The target was a zinc-binding protein from Shewanella, or possibly one domain of it, and the binder was a 116-residue nanobody. The site was a largely nonpolar helical surface bordered by loops. All structures and binding effects described here were computed, and none was measured experimentally.

Target sequence: MNQIINNGDLPLVYSCSGSSNVAQLANSLAIELNALGIAEMSCISGVGGNVRPLVKLAKSGRPIIAIDGCPLSCSASCLNQHNIKATHHFELTNTMNLQKRQYNQCSQTDLQSALAMIISKISD

Starting nanobody sequence: EVQLVESGGGLVQAGGSLGLSCSASGLSVYIHEMGWYRQAPGKQREFVARIKVSGKTTYADTVKGRFTISRDNAKNTVYLQMNSLKPEDTAVYYCSSKLVGHPPYWGQGTLVTVSS

The predicted pose of the binder on its target:
Amino acid sequence: MNQIINNGDLPLVYSCSGSSNVAQLANSLAIELNALGIAEMSCISGVGGNVRPLVKLAKSGRPIIAIDGCPLSCSASCLNQHNIKATHHFELTNTMNLQKRQYNQCSQTDLQSALAMIISKISD
Amino acid sequence: EVQLVESGGGLVQAGGSLGLSCSASGLSVYIHEMGWYRQAPGKQREFVARIKVSGKTTYADTVKGRFTISRDNAKNTVYLQMNSLKPEDTAVYYCSSKLVGHPPYWGQGTLVTVSS
């Protein structure tokens, strides 16, 4: 997919990780936004682990999309430790009325619906 | 690799109806803002109708109430139903698609001629 750069800087996207269906969906959504050239996916583990270049990137002033699978909101929490509030924060159990299940996957329909919803909200 | 292919154009009498289709390949309609534009000979291309990712539609004032844009995500196709056609609607109609952060893609167009 061709990348399109508005003034050279895309929004950053961060996702939580883990074994639950909604955590895996959050990661898949971030990957898709990056592949579509809508956002640049960066490493939330680096932010949470205080890896200097990754924290510096998160503090760059670029718009931030944070996608969390459940109310624990691990991506948002990692950012908050550095006083960063995401421009858009999506918590999938609330936003998509999804049920958290361990060691499970969301359907392709869930992925498509969540992706369309996110794209619609960031396009407003 | 992205293609938007319009079809359904032709000659129709004033007051008639015509349905246009736009079949997409190389992109997924459900995450794109899809639209129809038209260009009459010697005039600038003008907006006709738009359907956003959310499903919200907007129309040019000149076609409001007569034209309906819709989409079928499963068929990856967008439609324009044109009713109560007028000679002023004569134009080449272009399908467009826009993904946030990207410039739009355009089809080759389909000619609609409305005779009086």

Residues were numbered sequentially along each chain, without an antibody numbering scheme. In the binder's CDR1, Tyr30 lay against target Gln112 and Ala116, and Ile31 against Leu36, Leu115, Ala116 and Ile119. Val53 in CDR2 met target Ala116 and Ser120. In CDR3, Leu99 contacted target Ile38, and Val100 contacted Ile38, Ile122 and Ser123. Binder His102 rested on target Gly37 and hydrogen-bonded to the Leu36 backbone.

Each trial altered the best design so far, called the parent. Changes always refer to the binder.

## Trial 1

Changing tyrosine 30 to arginine greatly reduced predicted binding. The aromatic ring had covered target Gln112 and Ala116, which a flexible, charged chain may do poorly. The variant could not be placed reliably on the target, so its contacts were unknown.

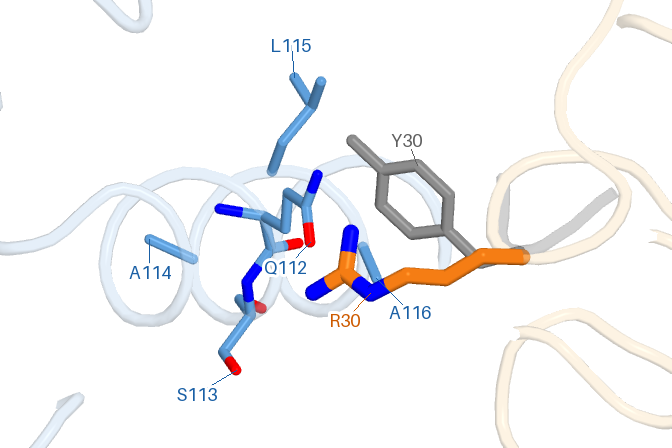
Tyrosine 30 to arginine, overlaid on the parent pose near target Gln112 and Ala116, with the old side chain gray, the new one orange and target residues blue. These views use one predicted model apiece and draw its polar contacts as dashes; only those that persist from model to model count as bonds in the text.

## Trial 2

Tyrosine 30 to threonine, isoleucine 31 to valine and histidine 102 to threonine were together predicted to be highly deleterious. All three shortened contacting side chains, possibly leaving gaps over target Ala116, Ile119 and Gly37. No dependable pose emerged.

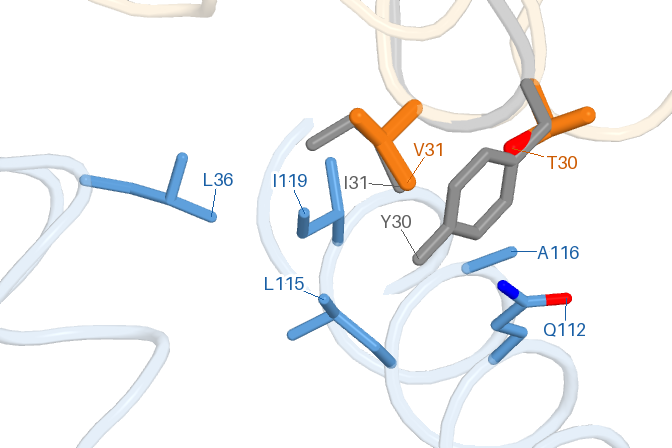
Isoleucine 31 to valine and tyrosine 30 to threonine, overlaid on the parent pose near target Leu36, Gln112 and Ile119.

## Trial 3

With tyrosine 30 changed to phenylalanine, glycine 101 to leucine and histidine 102 to tyrosine, predicted affinity was far lower. Position 30 kept its ring, but CDR3 lost both a flexible glycine, which had no steady target contact, and its hydrogen-bonding histidine. The pose was uncertain and the effects inseparable.

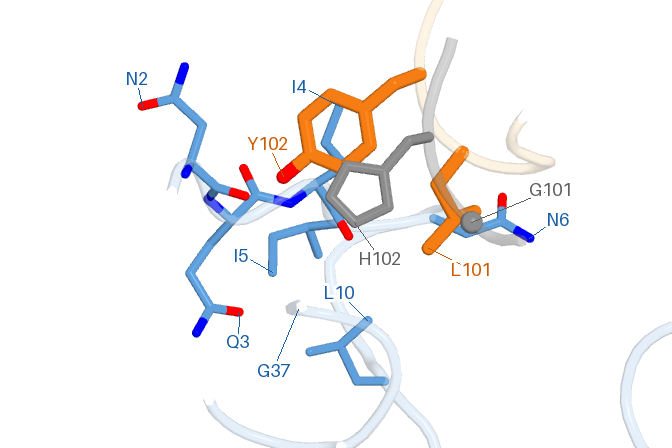
Histidine 102 to tyrosine and glycine 101 to leucine, overlaid on the parent pose near target Ile4, Ile5 and Gly37.

## Trial 4

Valine 53 to threonine, glycine 101 to methionine and proline 103 to phenylalanine were jointly predicted to be severely damaging. Threonine added polarity where valine had met target Ala116 and Ser120. Pro103 had only grazed target Ile4, so replacing it and the glycine may have mattered through loop shape. The binder's placement was unresolved.

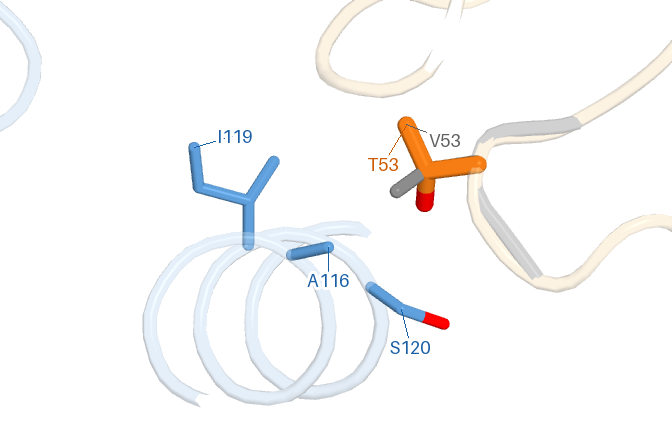
Valine 53 to threonine, overlaid on the parent pose near target Ala116, Ile119 and Ser120.

## Trial 5

A variant combining tyrosine 30 to leucine, valine 53 to serine and histidine 102 to glycine was predicted to bind much worse. Every CDR gave up contacting bulk, which plausibly weakened packing on target Gln112, Ala116 and Gly37. No credible complex was obtained.

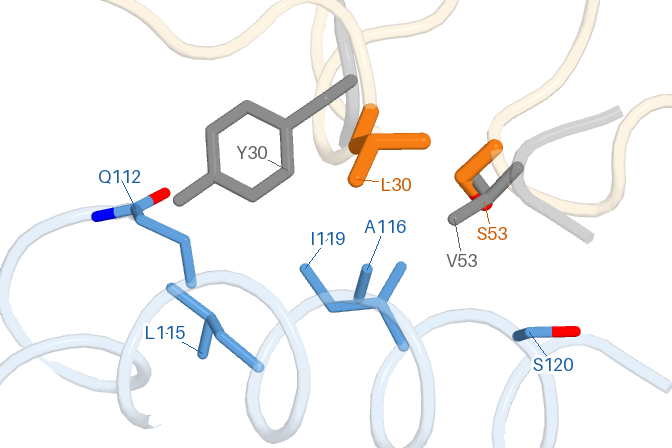
Tyrosine 30 to leucine and valine 53 to serine near target Gln112, Ala116 and Ser120.

## Trial 6

Histidine 102 to leucine alone sharply reduced predicted binding and left the pose undefined. A leucine side chain cannot hydrogen-bond to the target Leu36 backbone, suggesting that this spot beside Gly37 needed more than nonpolar bulk.

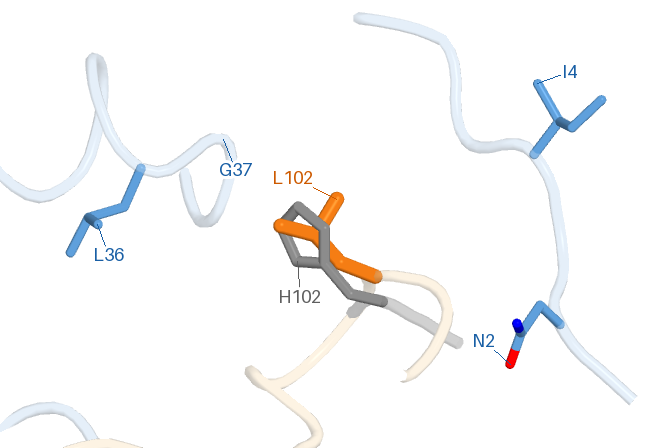
Histidine 102 to leucine near target Leu36 and Gly37.

## Trial 7

Predicted affinity was much lower after changing valine 53 to proline, leucine 99 to isoleucine and proline 103 to histidine. Adding one proline and removing another could have reshaped two loops, while isoleucine moved the branch point of the side chain facing target Ile38. No trustworthy pose was available to distinguish these explanations.

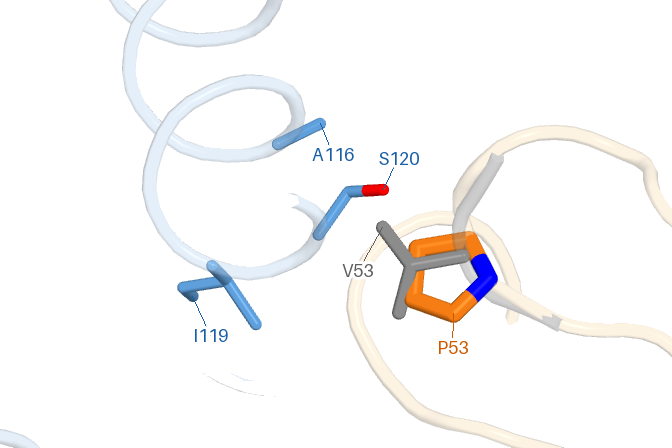
Valine 53 to proline, overlaid on the parent pose near target Ala116 and Ser120.

## Trial 8

Leucine 99 to valine was predicted to be strongly deleterious, with no settled binding mode. Valine is also nonpolar, but it is shorter and branches closer to the backbone, so it may have failed to reach target Ile38.

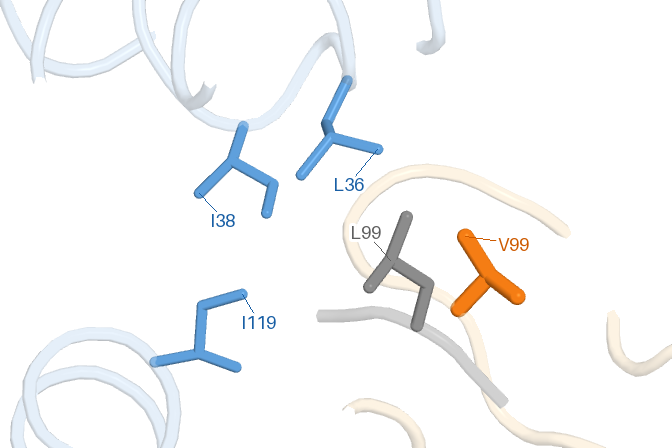
Leucine 99 to valine, overlaid on the parent pose near target Leu36, Ile38 and Ile119.

## Trial 9

Changing isoleucine 31 to tyrosine gave a design predicted to bind far worse. Isoleucine had nestled among target Leu36, Leu115, Ala116 and Ile119, where a large ring with a hydroxyl probably did not fit. The variant's position remained uncertain.

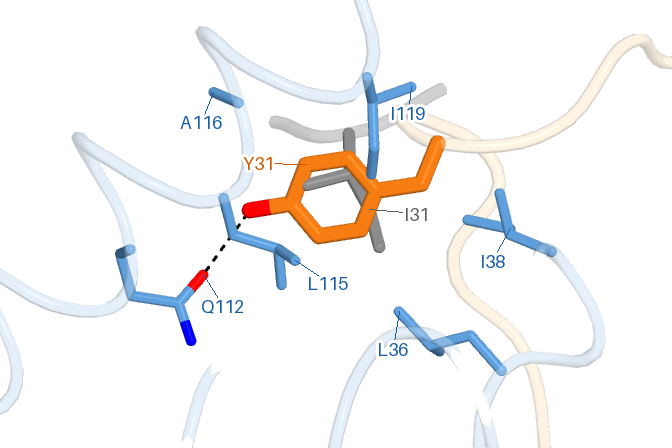
Isoleucine 31 to tyrosine near target Leu36, Leu115, Ala116 and Ile119.

## Trial 10

Leucine 99 to glutamate, valine 100 to isoleucine and glycine 101 to asparagine together reduced predicted binding drastically. A charge facing target Ile38 was a plausible liability, although neither that change nor the enlargement beside Ile122 was isolated. New contacts could not be assigned.

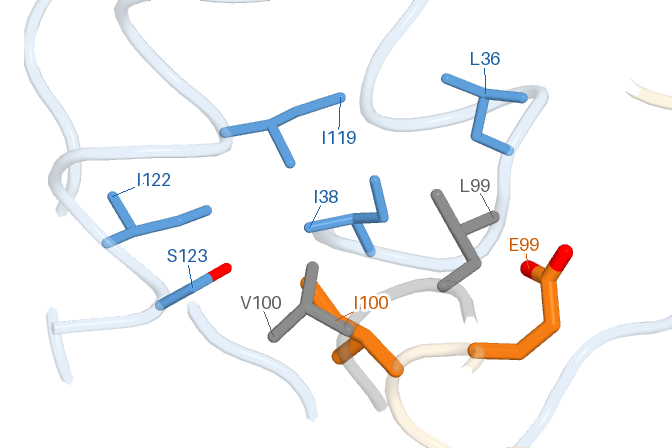
Valine 100 to isoleucine and leucine 99 to glutamate, overlaid on the parent pose near target Ile38 and Ile122.

## Trial 11

The combination of serine 54 to isoleucine, glycine 101 to tyrosine and histidine 102 to tryptophan was predicted to be very damaging. Ser54 had only brushed target Ser120. Two large neighboring rings may have crowded CDR3 near target Gly37, but no reliable structure supported this.

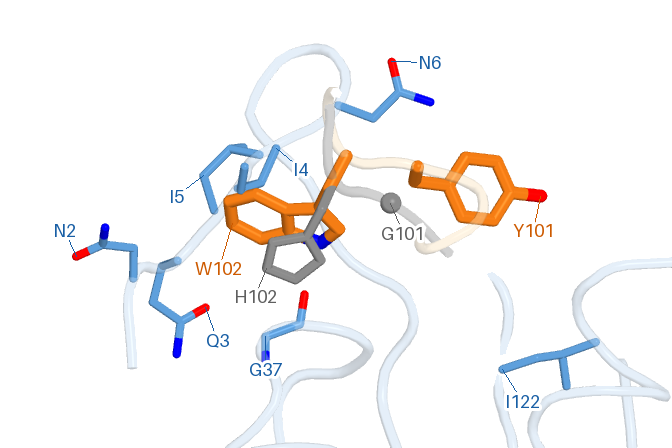
Histidine 102 to tryptophan and glycine 101 to tyrosine, overlaid on the parent pose near target Ile4, Ile5 and Gly37.

## Trial 12

With isoleucine 31 changed to leucine, serine 54 to phenylalanine and glycine 101 to alanine, predicted affinity was far lower. Leucine's different branching might have disturbed packing around target Leu36 and Ile119, or the ring might have crowded Ser120. The pose was indeterminate, and the starting design remained the parent.

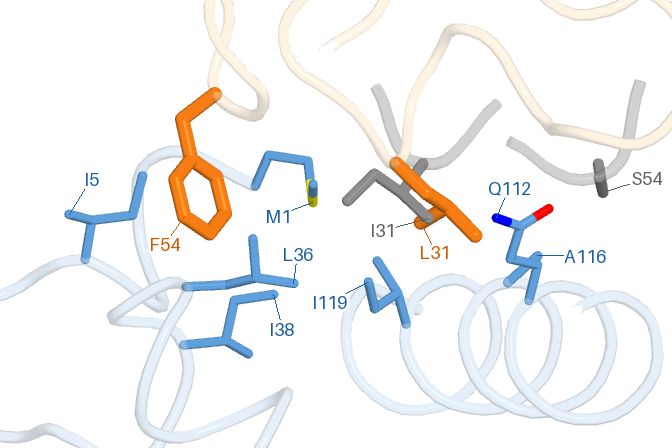
Isoleucine 31 to leucine and serine 54 to phenylalanine near target Leu36, Ala116 and Ile119.

## Trial 13

Glycine 101 to arginine improved predicted binding. Where glycine had made no lasting contact, arginine hydrogen-bonded to the backbone of target Asp9 and lay against Leu10 and Pro11. The pose shifted, and binder Pro103 came to rest on target Gln3. The long side chain apparently extended the interface toward the target's N-terminal loop. This variant became the parent.

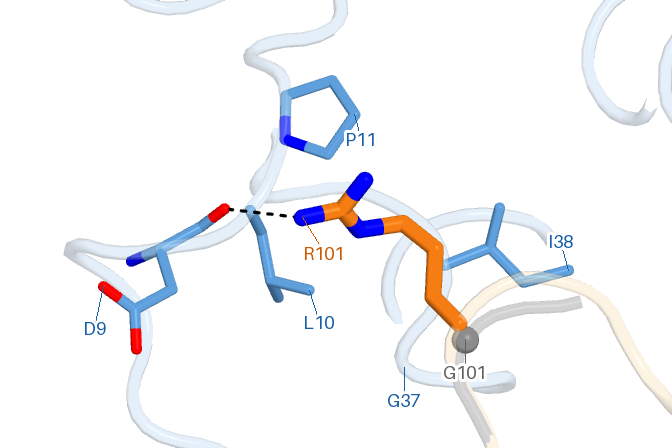
Glycine 101 to arginine near target Asp9, Leu10 and Pro11.

## Trial 14

Valine 53 to isoleucine, valine 100 to tyrosine and proline 103 to arginine were together predicted to be beneficial. Ile53 retained target Ala116 and Ser120 and also reached Ile119. Tyr100 presented a broader surface to the same partners as valine, Ile38, Ile122 and Ser123. Arg103 kept the contact with target Gln3 and added a hydrogen bond between the two backbones, plausibly because it has the amide hydrogen that proline lacks.

Elsewhere, binder Leu99 gained target Ile119, and the Arg101 backbone bonded to that of target Ile5. No single change could be credited, and all three were carried forward.

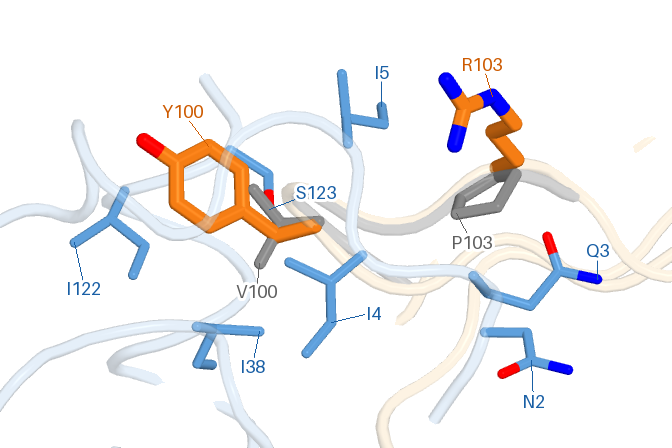
Valine 100 to tyrosine and proline 103 to arginine near target Gln3, Ile38, Ile122 and Ser123.

## Trial 15

After valine 29 to isoleucine, threonine 58 to aspartate and arginine 101 to phenylalanine, predicted affinity was higher. Positions 29 and 58 had no persistent target contact before or after. Phe101 lay against target Ser123, giving up arginine's contact with Leu10 and the hydrogen bonds to Ile5 and Asp9.

Binder Leu99 exchanged target Ile119 for Leu36, and binder His102 moved its hydrogen bond from the Leu36 backbone to that of Gly37, against which it also packed. These contacts did not clearly explain the gain. The variant became the parent.

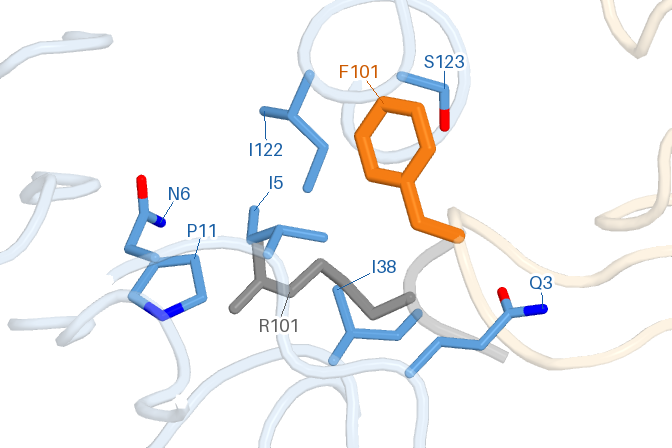
Arginine 101 to phenylalanine near target Ile5, Pro11 and Ser123.

## Trial 16

Isoleucine 53 to valine, leucine 99 to isoleucine and tyrosine 100 to phenylalanine greatly reduced predicted binding, and no convincing pose was found. The changes trimmed the side chain touching target Ile119, reshaped the one on Leu36 and Ile38, and removed a hydroxyl from the ring on Ile122. Ile99 had also appeared in trial 7, making it a suspect, though it was never tested alone.

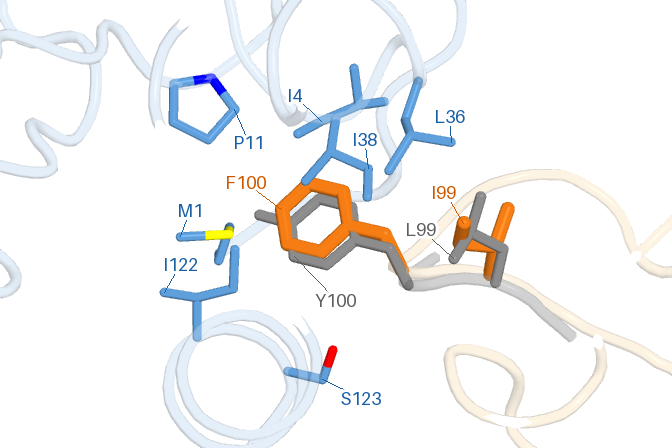
Tyrosine 100 to phenylalanine and leucine 99 to isoleucine near target Leu36, Ile38 and Ile122.

## Trial 17

A design with tyrosine 100 changed to valine, phenylalanine 101 to arginine and histidine 102 to glutamine was predicted to bind worse. Val100 kept tyrosine's partners and, like binder Leu99, gained target Ile119. Arg101 left target Ser123 to touch Pro11 and bond to the Asp9 backbone. Gln102 traded target Gly37 for contact with Ile4 and a hydrogen bond to the Leu36 backbone.

The interface thus stayed well defined. Losing three rings may have cost close packing, but the contacts alone did not account for the decline. The parent was retained.

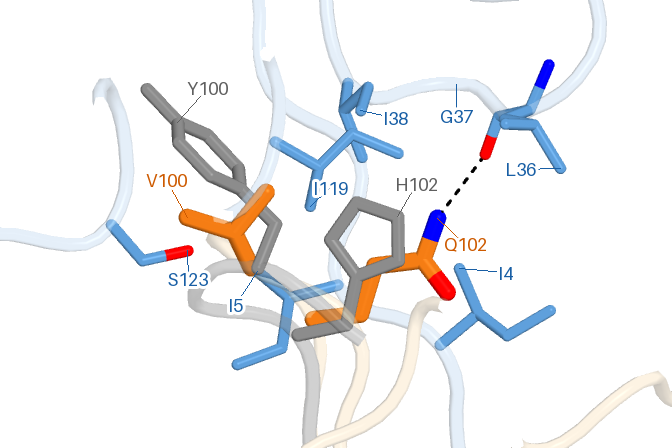
Tyrosine 100 to valine and histidine 102 to glutamine near target Ile4, Leu36, Gly37 and Ile38.

## Trial 18

Leucine 99 to glutamine was predicted to be severely deleterious, leaving the binder without a dependable placement. A polar amide probably suited target Leu36 and Ile38 poorly. Together with trial 8, this suggested that both shape and nonpolar character mattered here.

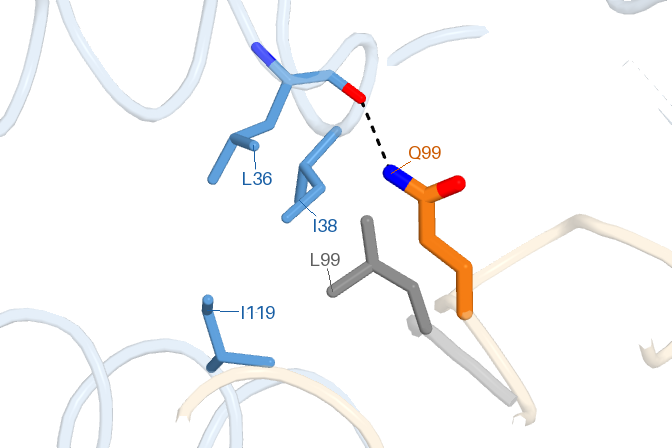
Leucine 99 to glutamine near target Leu36, Ile38 and Ile119.

## Final design and target preferences

The best design came from trial 15 and differed from the start by Ile29, Ile53, Asp58, Tyr100, Phe101 and Arg103. It was predicted to bind far better than the starting nanobody, with a confidently modelled interface.

Final nanobody sequence: EVQLVESGGGLVQAGGSLGLSCSASGLSIYIHEMGWYRQAPGKQREFVARIKISGKTDYADTVKGRFTISRDNAKNTVYLQMNSLKPEDTAVYYCSSKLYFHRPYWGQGTLVTVSS

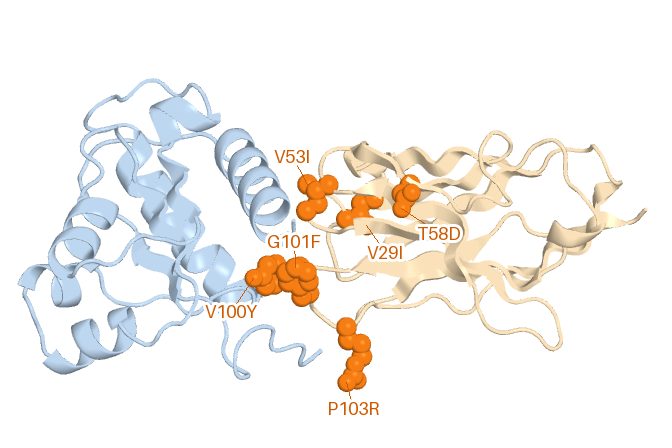
The final complex, with the target pale blue, the binder pale orange and side chains that differ from the start shown as orange spheres.

The predictions favored closely fitted nonpolar side chains over target Leu36, Ile38 and the helical face from Gln112 to Ser123. Binder Tyr30, Ile31 and Leu99 carried this packing, while His102 supplied a hydrogen bond to the target backbone at Leu36 or Gly37. Every variant altering any of these four had lower predicted affinity.

Larger side chains, Ile53 and Tyr100, were favored along with Arg103 beside target Gln3, although only as a group. Position 101 accommodated different chemistries, with arginine favored over glycine alone and phenylalanine favored in combination with other changes. The clearest things to avoid, according to the single-change predictions, were arginine at 30, a bulky tyrosine at 31, a shorter or polar residue at 99, and a nonpolar leucine at 102.